# Reshaping a nanobody interface on an HD domain-containing protein

The target is an HD domain-containing protein from the Terrabacteria group, possibly one domain of a longer chain. The binder is a nanobody, a single antibody domain that reaches its target mainly through three loops, CDR1, CDR2 and CDR3.

Target sequence: MKIPLLEFPLTGRTFDAFKLAREAHRGQVDRAGDPYILHPVYVANLAYRLTKDQADWENYVCAALLHDTVEDTKITLEDLEKSFPKEVTEAVRLLTHSPGKSYLDYVRSIRKSGNSVALMVKFCDLIHNSNLSRLPKVTAGDRKRVEKYKKAKAILAGEM

Starting nanobody: EVQLVESGGGLVQPGGSLRLSCTTSTSLFSLVFMGWYRQAPGKQRELVASILNFGITLYADSMKGRFTISRDNARNTVFLEMNNLTTEDTAVYYCNAIRIDSDLEAYDYWGQGTQVTVSS

Computed backbone of the complex, before any changes:
């Protein structure tokens, strides 16, 4: 089983975020068959590398670690609000795709929010999710998802 | 493999302005991050401003309002416009870029730097 490599400092908050995300995603796997926790860890590592010189870098890393917890696990926003500041929980709220909203409209809502944490995390998320080379077998469904992600990146960039 | 060439440094009086340029050997769309750092004598290199390939800019708190980062994708060039300069802005200014390869590995590239000197 692959073990996540953390490339950001462990503070009280980033340790709590990692621990919560690891437990919440326990037993989940990605499309490559790897432990799902490797995805939020990649997103957080990239977010850290892009924000490490900002005073509020912890908010970016925590939001990255937690960004799928409400969407894909039993964790609620109320659960997160007990342990994380509003800057983190508001970003996770924006990053959580509501039923009944198209994926691209969800991405547009993130762009319109002007929330730097949510925008950064979604950008890093799309970089990871758009990469086909880590899949052992590329299906037509995988290619269709990547085309959706290309449109999402264009929406974030203001090109659509 | 990515080359970065800074220009636009020089000597300027306090209150003056300079525009730094960083031209890359590759498309700016292939670079997820472009940043300007500076290093004054005896100090650690510090971030001044950065821009992501979808246009989000981030500034060091001390630089807000005086410095503007921008890019020209057609010319593969990132700019730093510096206004109302003081002697505290004297430093070597470095361009930095991050590329992510097909294996999702991130690589940093640095220019050689351009000197900015603010002096009466």
């Amino acid at each position: 089983m692959k073990i996540p490599l953390l490339e950001f400092p462990l503070t009280g908050r980033t340790f709590d975020a990692f621990k919560l995300a690891r437990e919440a995603h326990r037993g989940q796997v990605d499309r490559a068959g790897d432990p799902y926790i490797l995805h939020p860890v990649y997103v957080a590592n990239l977010a850290y590398r892009l924000t490490k010189d900002q005073a509020d870098w912890e908010n970016y890393v925590c939001a990255a670690l937690l960004h799928d917890t409400v969407e894909d696990t039993k964790i609620t926003l109320e659960d997160l609000e007990k342990s994380f500041p509003k800057e983190v929980t508001e970003a996770v709220r924006l990053l959580t795709h509501s039923p009944g909203k198209s994926y691209l409209d969800y991405v547009r809502s993130i762009r319109k929010s002007g929330n730097s944490v949510a925008l950064m995390v979604k950008f890093c998320d799309l970089i990871h999710n758009s990469n086909l080379s880590r899949l052992p077998k590329v299906t037509a469904g995988d290619r269709k998802r990547v085309e959706k992600y290309k449109k999402a990146k264009a929406i974030l960039a203001g090109e659509m | 493999e990515v080359q970065l060439v800074e220009s636009g440094g020089g000597l300027v009086q306090p209150g003056g302005s300079l525009r730094l340029s960083c031209t890359t050997s590759t498309s700016l769309f292939s670079l997820v991050f472009m940043g300007w750092y500076r290093q004054a004598p005896g100090k650690q290199r510090e971030l001044v401003a950065s821009i992501l390939n979808f246009g989000i800019t981030l500034y060091a708190d001390s630089m807000k309002g005086r410095f503007t980062i921008s890019r020209d994708n057609a010319r593969n060039t990132v700019f730093l416009e510096m206004n109302n300069l003081t002697t505290e802005d004297t430093a070597v200014y470095y361009c930095n870029a991050i590329r992510i390869d097909s294996d999702l590995e991130a690589y940093d590239y640095w220019g050689q730097g351009t000197q900015v000197t603010v002096s009466s």

Residues are numbered sequentially along each chain, so the nanobody numbers do not follow an antibody scheme. Structures and outcomes alike are computed; nobody has tested these effects at the bench, and they should be read as predictions.

The site on the target is largely helical and mixes greasy and polar patches. In the starting model, CDR2 covers a hydrophobic area: the nanobody's Leu52, Asn53, Phe54 and Ile56 meet the target's Met120, Phe123, Ala157 and Leu119. CDR1 adds Val32 against the target's Phe123 and Phe33 against its Leu50. CDR3 runs over a more polar stretch, where the nanobody's Ser102 and Ala106 make backbone hydrogen bonds to the target's Asn131 and Arg49, and Asp108 forms a salt bridge with that same arginine. Framework residues Tyr37 and Leu47 sit by the target's Asp53.

## 1. Phe33Arg and Ser102Glu

The first round makes two mutations, Phe33Arg in CDR1 and Ser102Glu in CDR3, and together they are predicted to improve binding. The pair enters the working design. Phe33 only packs against the target's Leu50; Arg33 keeps that packing and adds a side-chain hydrogen bond to the backbone of Leu50. At 102, serine's backbone hydrogen bond to the target's Asn131 gives way to slight contact by glutamate with Asn131 and Ser133. The new bond at 33 may help, but the round cannot divide the credit.

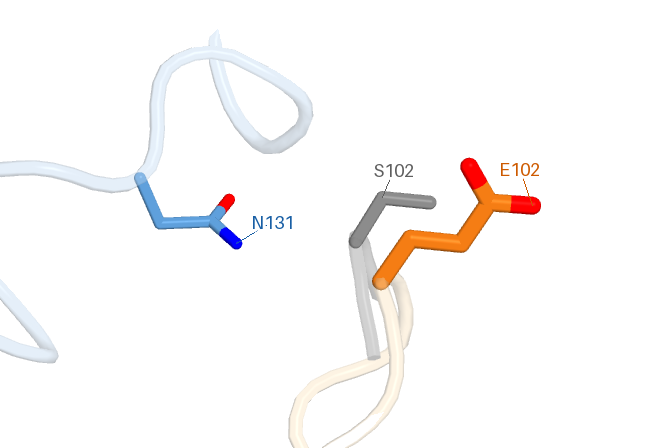
Close-up of Ser102Glu, with the old side chain gray, the new one orange and the target's Asn131 blue. Each close-up shows one of several predicted models, with close polar atoms joined by dashes; the description keeps to bonds found in a majority of the models.

## 2. Ile56Trp and Ile98Asp

This round pairs Ile56Trp in CDR2 with Ile98Asp in CDR3. Predicted binding is far weaker, and the working design stays as it was. Ile56 packs on the target's Leu119 and Leu156, while Ile98 packs on its Leu50. With the mutations in place, the model no longer settles on a reliable placement, so there are no new contacts to interpret. Tryptophan is much bulkier than isoleucine, and aspartate puts a charge where a greasy side chain was; either change could plausibly be at fault.

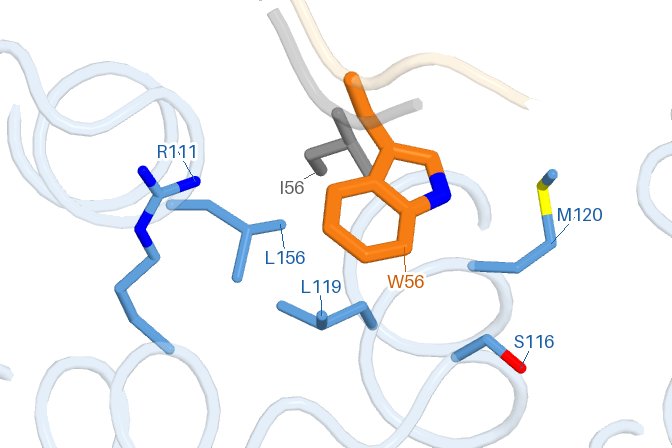
Close-up of Ile56Trp with the target's Arg111, Ser116, Leu119, Met120 and Leu156.

## 3. Phe54Gln and Leu58Gln

Two CDR2 residues become glutamine here, Phe54Gln and Leu58Gln. The predicted effect is negative, and neither mutation is kept. Phe54 lies against the target's Phe123, Lys153 and Ala157; Gln54 still touches Phe123 and Ala157, and reaches Leu156. Leu58 gives up its packing on Met120, while Gln58 gains hydrogen bonds to the target's Gln54 and Tyr60. New polar bonds therefore do not rescue the pair. A likely reason is that polar side chains replace greasy ones beside a hydrophobic surface.

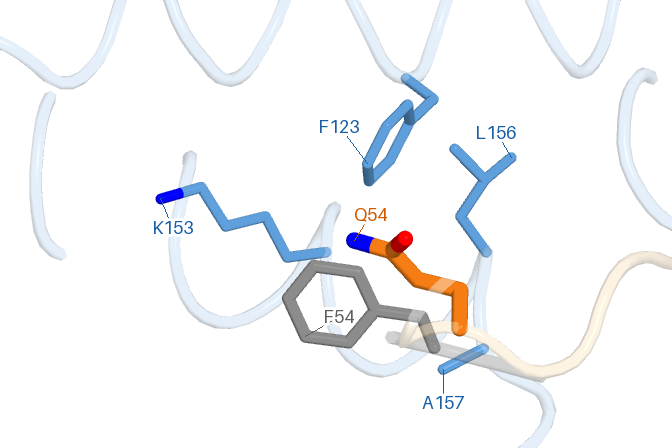
Close-up of Phe54Gln with the target's Phe123, Lys153, Leu156 and Ala157.

## 4. Arg33Trp and Ala106Glu

Arg33Trp in CDR1 is combined with Ala106Glu in CDR3, and the pair is predicted to be severely damaging. The working design keeps Arg33 and Ala106. Before the change, Arg33 bonds to the backbone of the target's Leu50, and Ala106 packs on Arg49 while holding it through a backbone hydrogen bond. Afterwards the complex has no dependable modelled arrangement. Charge alone would not predict trouble for a glutamate near an arginine, so the added bulk at one or both positions is a more plausible, though unproven, reason.

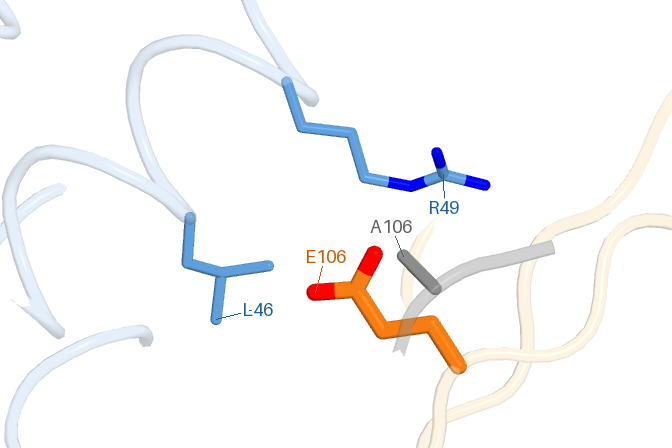
Close-up of Ala106Glu with the target's Leu46 and Arg49.

## 5. Phe54His

A single mutation, Phe54His, returns to the middle of CDR2. Predicted affinity is much lower, and Phe54 remains. The contacts do not look poor: His54 still packs on the target's Phe123 and Ala157, adds Leu119 and Leu156, and makes a backbone hydrogen bond to Arg111. Only the contact with Lys153 goes. Histidine is aromatic like phenylalanine but more polar, which may suit this greasy pocket less well. Even so, the contacts do not account for so large a drop.

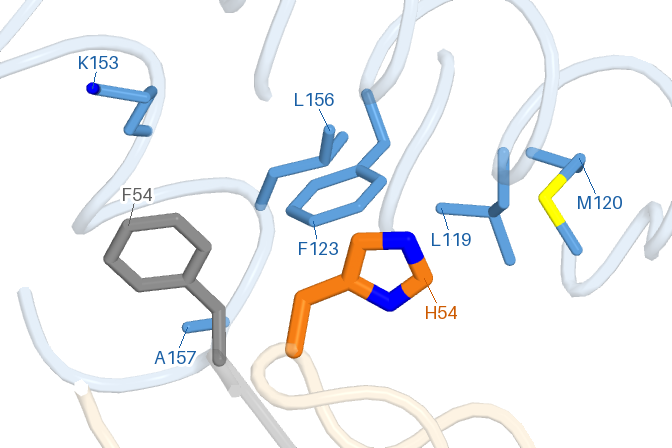
Close-up of Phe54His with the target's Leu119, Met120, Phe123, Lys153, Leu156 and Ala157.

## 6. Arg33His and Ala106Ser

With Arg33His and Ala106Ser together, predicted binding is weaker, and the working design is unchanged. His33 still packs on the target's Leu50 but lacks arginine's hydrogen bond to that residue's backbone. Ser106 continues to pack on the target's Arg49, now bonding to it through its side chain rather than the backbone. Tyr37 also loses its packing on the target's Asp53. The missing bond at 33 is a reasonable suspect, but the two mutations are not separated.

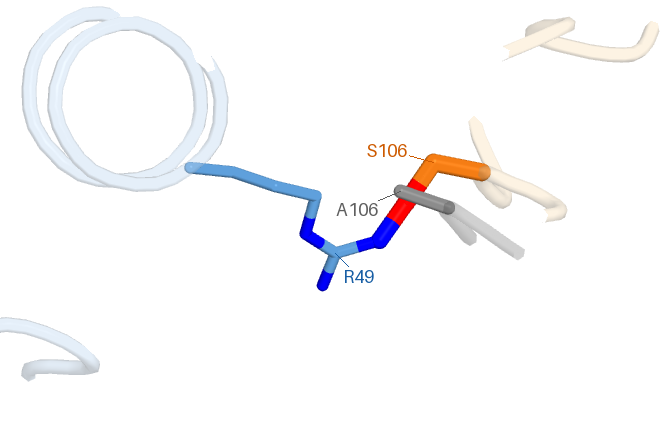
Close-up of Ala106Ser with the target's Arg49.

## 7. Arg33Lys and Leu104Gln

Arg33Lys and Leu104Gln leave predicted binding about where it was, so the working design carries on without them. Lys33 preserves both the packing on the target's Leu50 and the hydrogen bond to its backbone, and adds a bond to Gln54. Leu104, by contrast, trades its packing on the target's Tyr42 and Asn131 for faint contact between Gln104 and Tyr42 and Arg49. Nearby, Asp108 switches its salt bridge from the target's Arg49 to its Lys52. Gains and losses may roughly cancel.

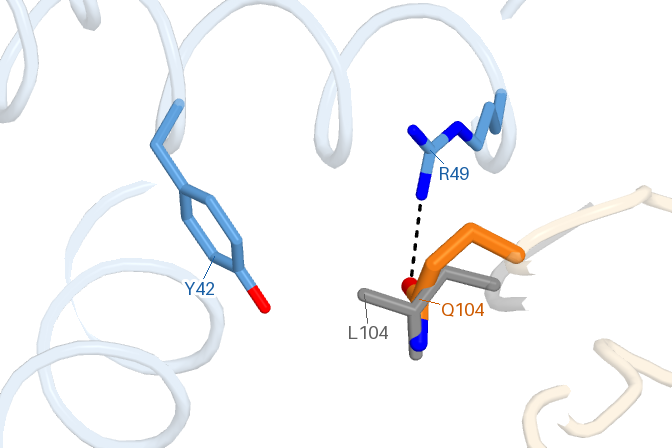
Close-up of Leu104Gln with the target's Tyr42 and Arg49, the old binder laid onto the new pose.

## 8. Leu52Asn and Phe54Asn

Asparagine replaces two CDR2 residues at once, Leu52Asn and Phe54Asn. The double change is predicted to impair binding badly, and it is dropped. Leu52 packs on the target's Met120 and Phe123; Phe54 covers Phe123, Lys153 and Ala157. With both replaced, no trustworthy interface is predicted. Asparagine is smaller and polar, so the likely cost is lost hydrophobic cover, although the round cannot say which position matters more.

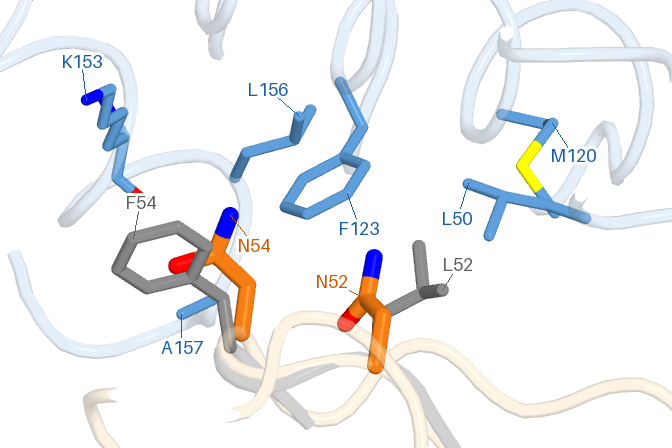
Close-up of Phe54Asn and Leu52Asn with the target's Leu50, Met120, Phe123, Lys153, Leu156 and Ala157, the variant laid onto the earlier design's pose.

## 9. Ile98Gln and Ile100Tyr

Both mutations in this round fall in CDR3: Ile98Gln and Ile100Tyr. Predicted affinity is far lower, and both isoleucines stay. Ile98 packs on the target's Leu50 and Ile100 on its Leu46, so each meets a greasy partner. The mutated version has no well-defined predicted placement. Glutamine brings polarity and tyrosine brings size, and either may disturb this small hydrophobic contact.

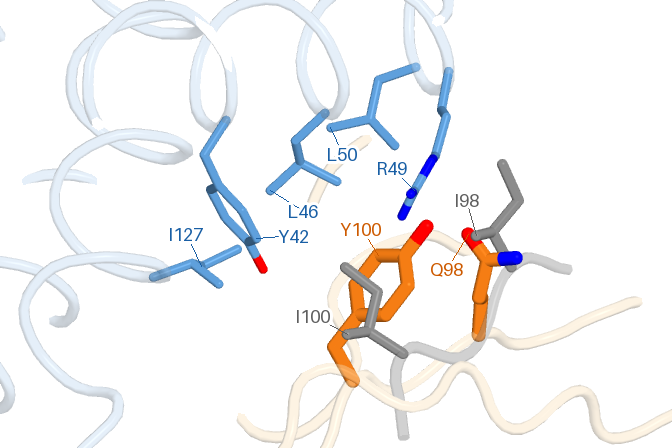
Close-up of Ile100Tyr and Ile98Gln with the target's Tyr42, Leu46, Arg49, Leu50 and Ile127.

## 10. Asn53Ala and Ile100Trp

Asn53Ala in CDR2 and Ile100Trp in CDR3 are predicted to be strongly damaging as a pair, and the working design does not take them up. Ala53 loses the packing that Asn53 has on the target's Phe123. Trp100 actually touches more than Ile100 did, meeting Leu50 and Ile127 as well as Leu46. Around it, however, Asp108 loses its salt bridge with the target's Arg49, and Ala106 its backbone hydrogen bond to the same residue. Perhaps the large ring gains its own contacts at its neighbors' expense.

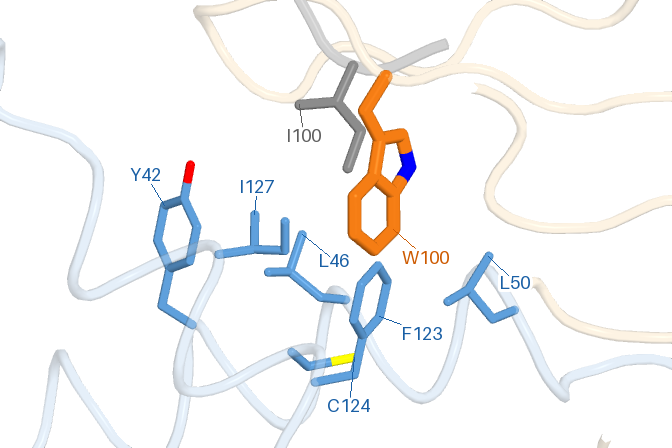
Close-up of Ile100Trp with the target's Tyr42, Leu46, Leu50, Phe123, Cys124 and Ile127.

## 11. Ser50Arg

Ser50Arg is tested alone, at the start of CDR2. The predicted effect is strongly negative, and serine is retained. Ser50 has only marginal contact with the target's Gln54, so little direct binding is at stake. Yet with Arg50 the model cannot place the nanobody with confidence. A long, charged side chain probably needs more room than serine's spot offers.

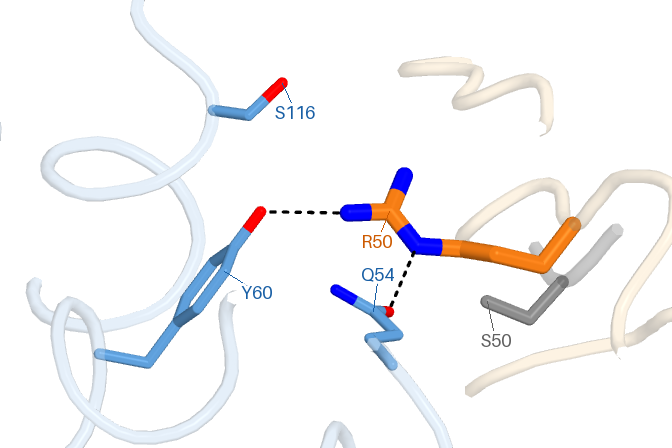
Close-up of Ser50Arg with the target's Gln54, Tyr60 and Ser116.

## 12. Phe54Ile

Phe54Ile, again a single mutation, is predicted to be highly advantageous, and isoleucine joins the working design. Ile54 packs on the target's Phe123, Leu156 and Ala157, exchanging phenylalanine's contact with Lys153 for one with Leu156. Other gains appear in CDR3, including a backbone hydrogen bond from Leu104 to the target's Tyr42, but the same gains accompanied the unfavorable Phe54Gln round. A compact, fully greasy side chain may simply suit this surface better, though the contact changes look small for so large an effect.

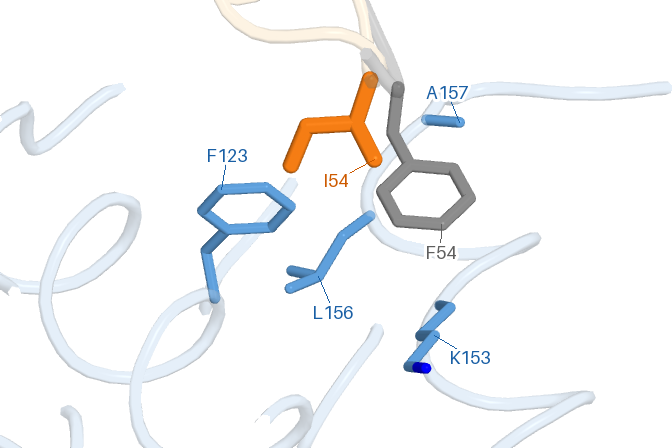
Close-up of Phe54Ile with the target's Phe123, Lys153, Leu156 and Ala157.

## 13. Arg33Gln and Ile56Leu

Arg33Gln and Ile56Leu together give stronger predicted binding, and both are carried forward. Gln33 holds on to what Arg33 did, packing on the target's Leu50 and hydrogen bonding to its backbone, without the positive charge. Leu56 reaches Ser116 and Met120 in addition to Leu119, the one residue Ile56 was packing on. The wider contact at 56 may contribute, but the two mutations arrive together and share the credit.

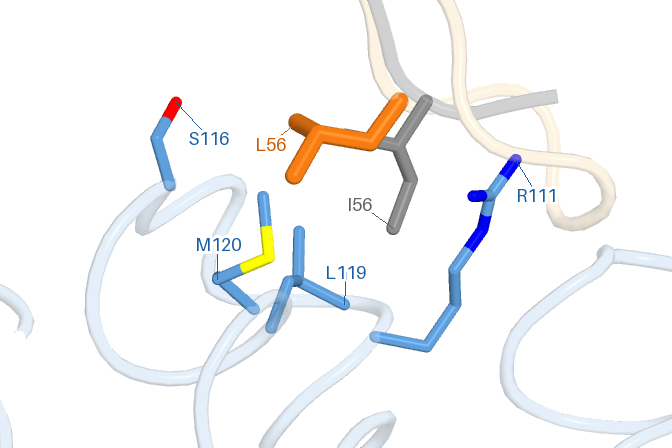
Close-up of Ile56Leu with the target's Arg111, Ser116, Leu119 and Met120.

## 14. Phe29Val and Leu52Tyr

Phe29Val in CDR1 and Leu52Tyr in CDR2 are predicted to be tolerated, with no real change, and the working design stays put. Phe29 barely reaches the target's Glu159, and Val29 has no lasting contact. Tyr52 gives up Leu52's packing on Phe123 but gains Leu50, including a side-chain hydrogen bond to its backbone. Meanwhile Gln33 loses its own bond to that backbone. One bond gained for one lost may explain the even result.

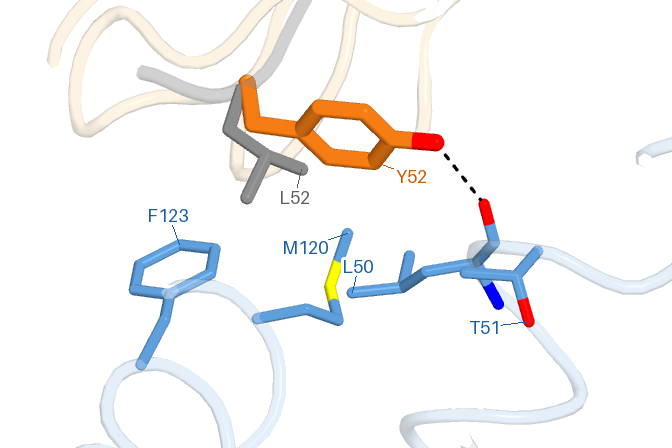
Close-up of Leu52Tyr with the target's Leu50, Thr51, Met120 and Phe123.

## 15. Glu102Thr

Glu102Thr makes almost no difference to predicted affinity, and glutamate remains. Both residues make backbone hydrogen bonds to the target's Asn131 and Ser133. Because the backbone does this work, the side chain's identity probably matters little here, and glutamate's negative charge does not appear essential.

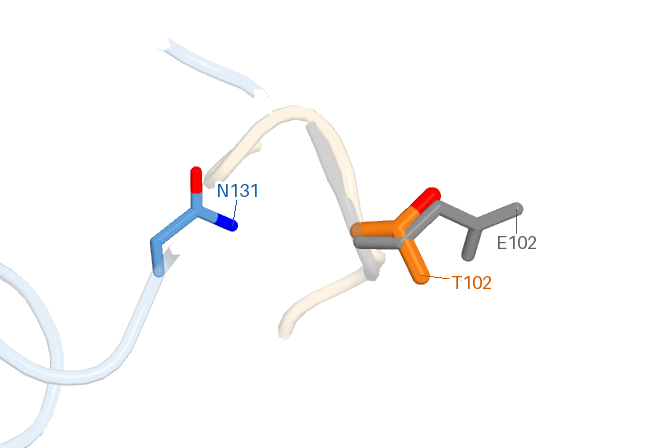
Close-up of Glu102Thr with the target's Asn131.

## 16. Leu56Asn and Asp108Gly

Leu56Asn and Asp108Gly are predicted to be highly damaging together, and neither is adopted. The nanobody settles in a different modelled position, where Asn56 only grazes the target's Glu7 and Gly108 its Phe15. Gone are Leu56's packing on Ser116, Leu119 and Met120 and Asp108's salt bridge with Arg49. Glycine has no side chain to form that bridge, and asparagine is a poor stand-in for leucine on a greasy surface; the separate costs are unknown.

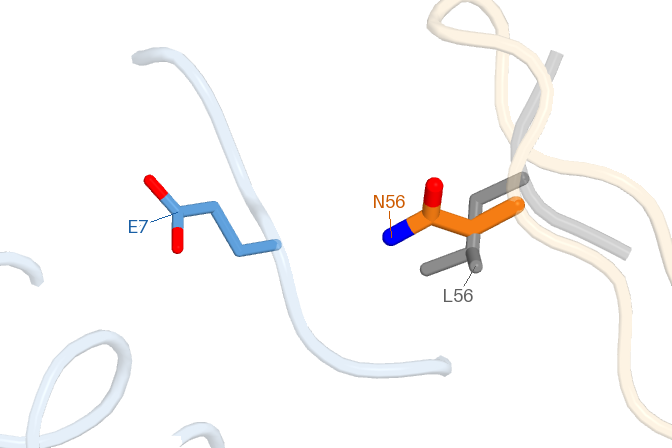
Close-up of Leu56Asn with the target's Glu7, the old binder laid onto the new pose.

## 17. Leu56Val and Ile98Val

Two greasy residues are trimmed, Leu56Val and Ile98Val, and predicted binding is weaker. The working design keeps the longer side chains. Val56 packs only on the target's Leu119, without leucine's contacts to Ser116 and Met120. Val98 still packs on Leu50, as Ile98 does. Lost reach at 56 is the more visible difference, though a contribution from 98 cannot be excluded.

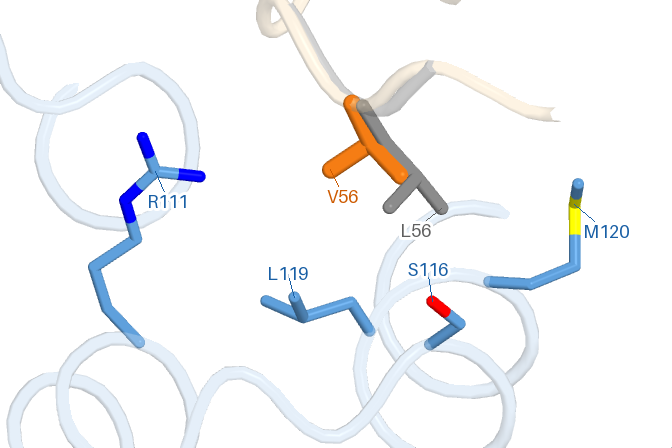
Close-up of Leu56Val with the target's Arg111, Ser116, Leu119 and Met120.

## 18. Ala106Val

Ala106Val is predicted to be neutral, so alanine stays. Val106 packs on the target's Arg49 but loses Ala106's backbone hydrogen bond to it, and Leu104 loses its backbone bond to Tyr42. Extra packing from the larger side chain may offset those losses.

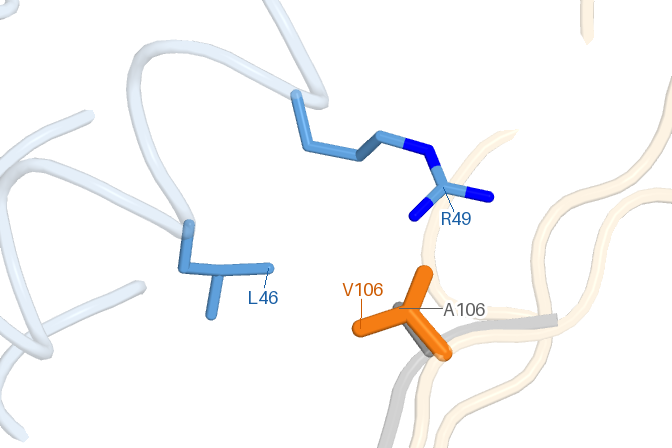
Close-up of Ala106Val with the target's Leu46 and Arg49.

## The best design and what the target wants

The best design is the one reached in round 13. It differs from the starting nanobody by Phe33Gln, Ser102Glu, Phe54Ile and Ile56Leu, and its predicted binding is far stronger than the start's.

Final nanobody: EVQLVESGGGLVQPGGSLRLSCTTSTSLFSLVQMGWYRQAPGKQRELVASILNIGLTLYADSMKGRFTISRDNARNTVFLEMNNLTTEDTAVYYCNAIRIDEDLEAYDYWGQGTQVTVSS

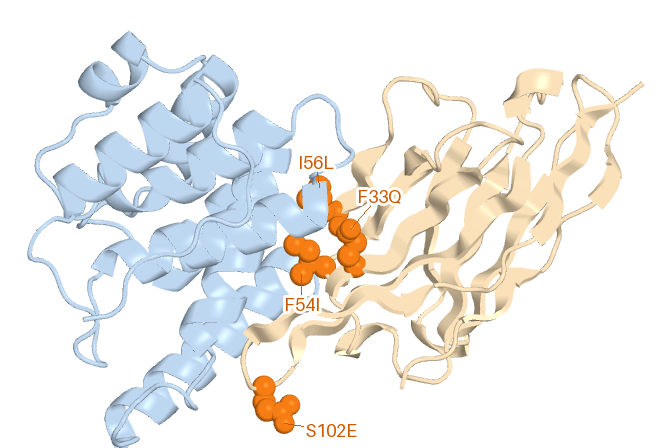
The whole final complex, with the target pale blue, the binder pale orange and the side chains that differ from the start as orange spheres.

The predictions favor a greasy CDR2 on this target. Position 54 gives the clearest lesson, since isoleucine helps and histidine hurts when each is tried alone; glutamine and asparagine also fare badly, though in pairs. Position 56 seems to want leucine, with tryptophan, asparagine and valine all losing ground in paired rounds. Position 52 appears to accept leucine or tyrosine, and position 50 should stay small.

In CDR1, position 33 favors a side chain that can both pack on the target's Leu50 and hydrogen bond to its backbone. Arginine, lysine and glutamine all do so; histidine and tryptophan come out worse, though never alone.

In CDR3, isoleucine at 98 and 100 is the safest choice against the target's Leu50, Leu46 and Ile127. Polar or bulkier replacements there coincide with large predicted losses, always alongside a second mutation. Position 102 works through its backbone and tolerates glutamate or threonine. Position 106 accepts alanine or valine, while glutamate is risky. Asp108 is worth keeping for its salt bridge with Arg49, although its own contribution is never isolated.

Overall, the predictions favor compact greasy side chains over the target's hydrophobic helices, hydrogen bonding at its Leu50 backbone and Asn131, and a negative charge facing Arg49. They advise against polar side chains in the greasy patch and against added bulk where the fit is already close.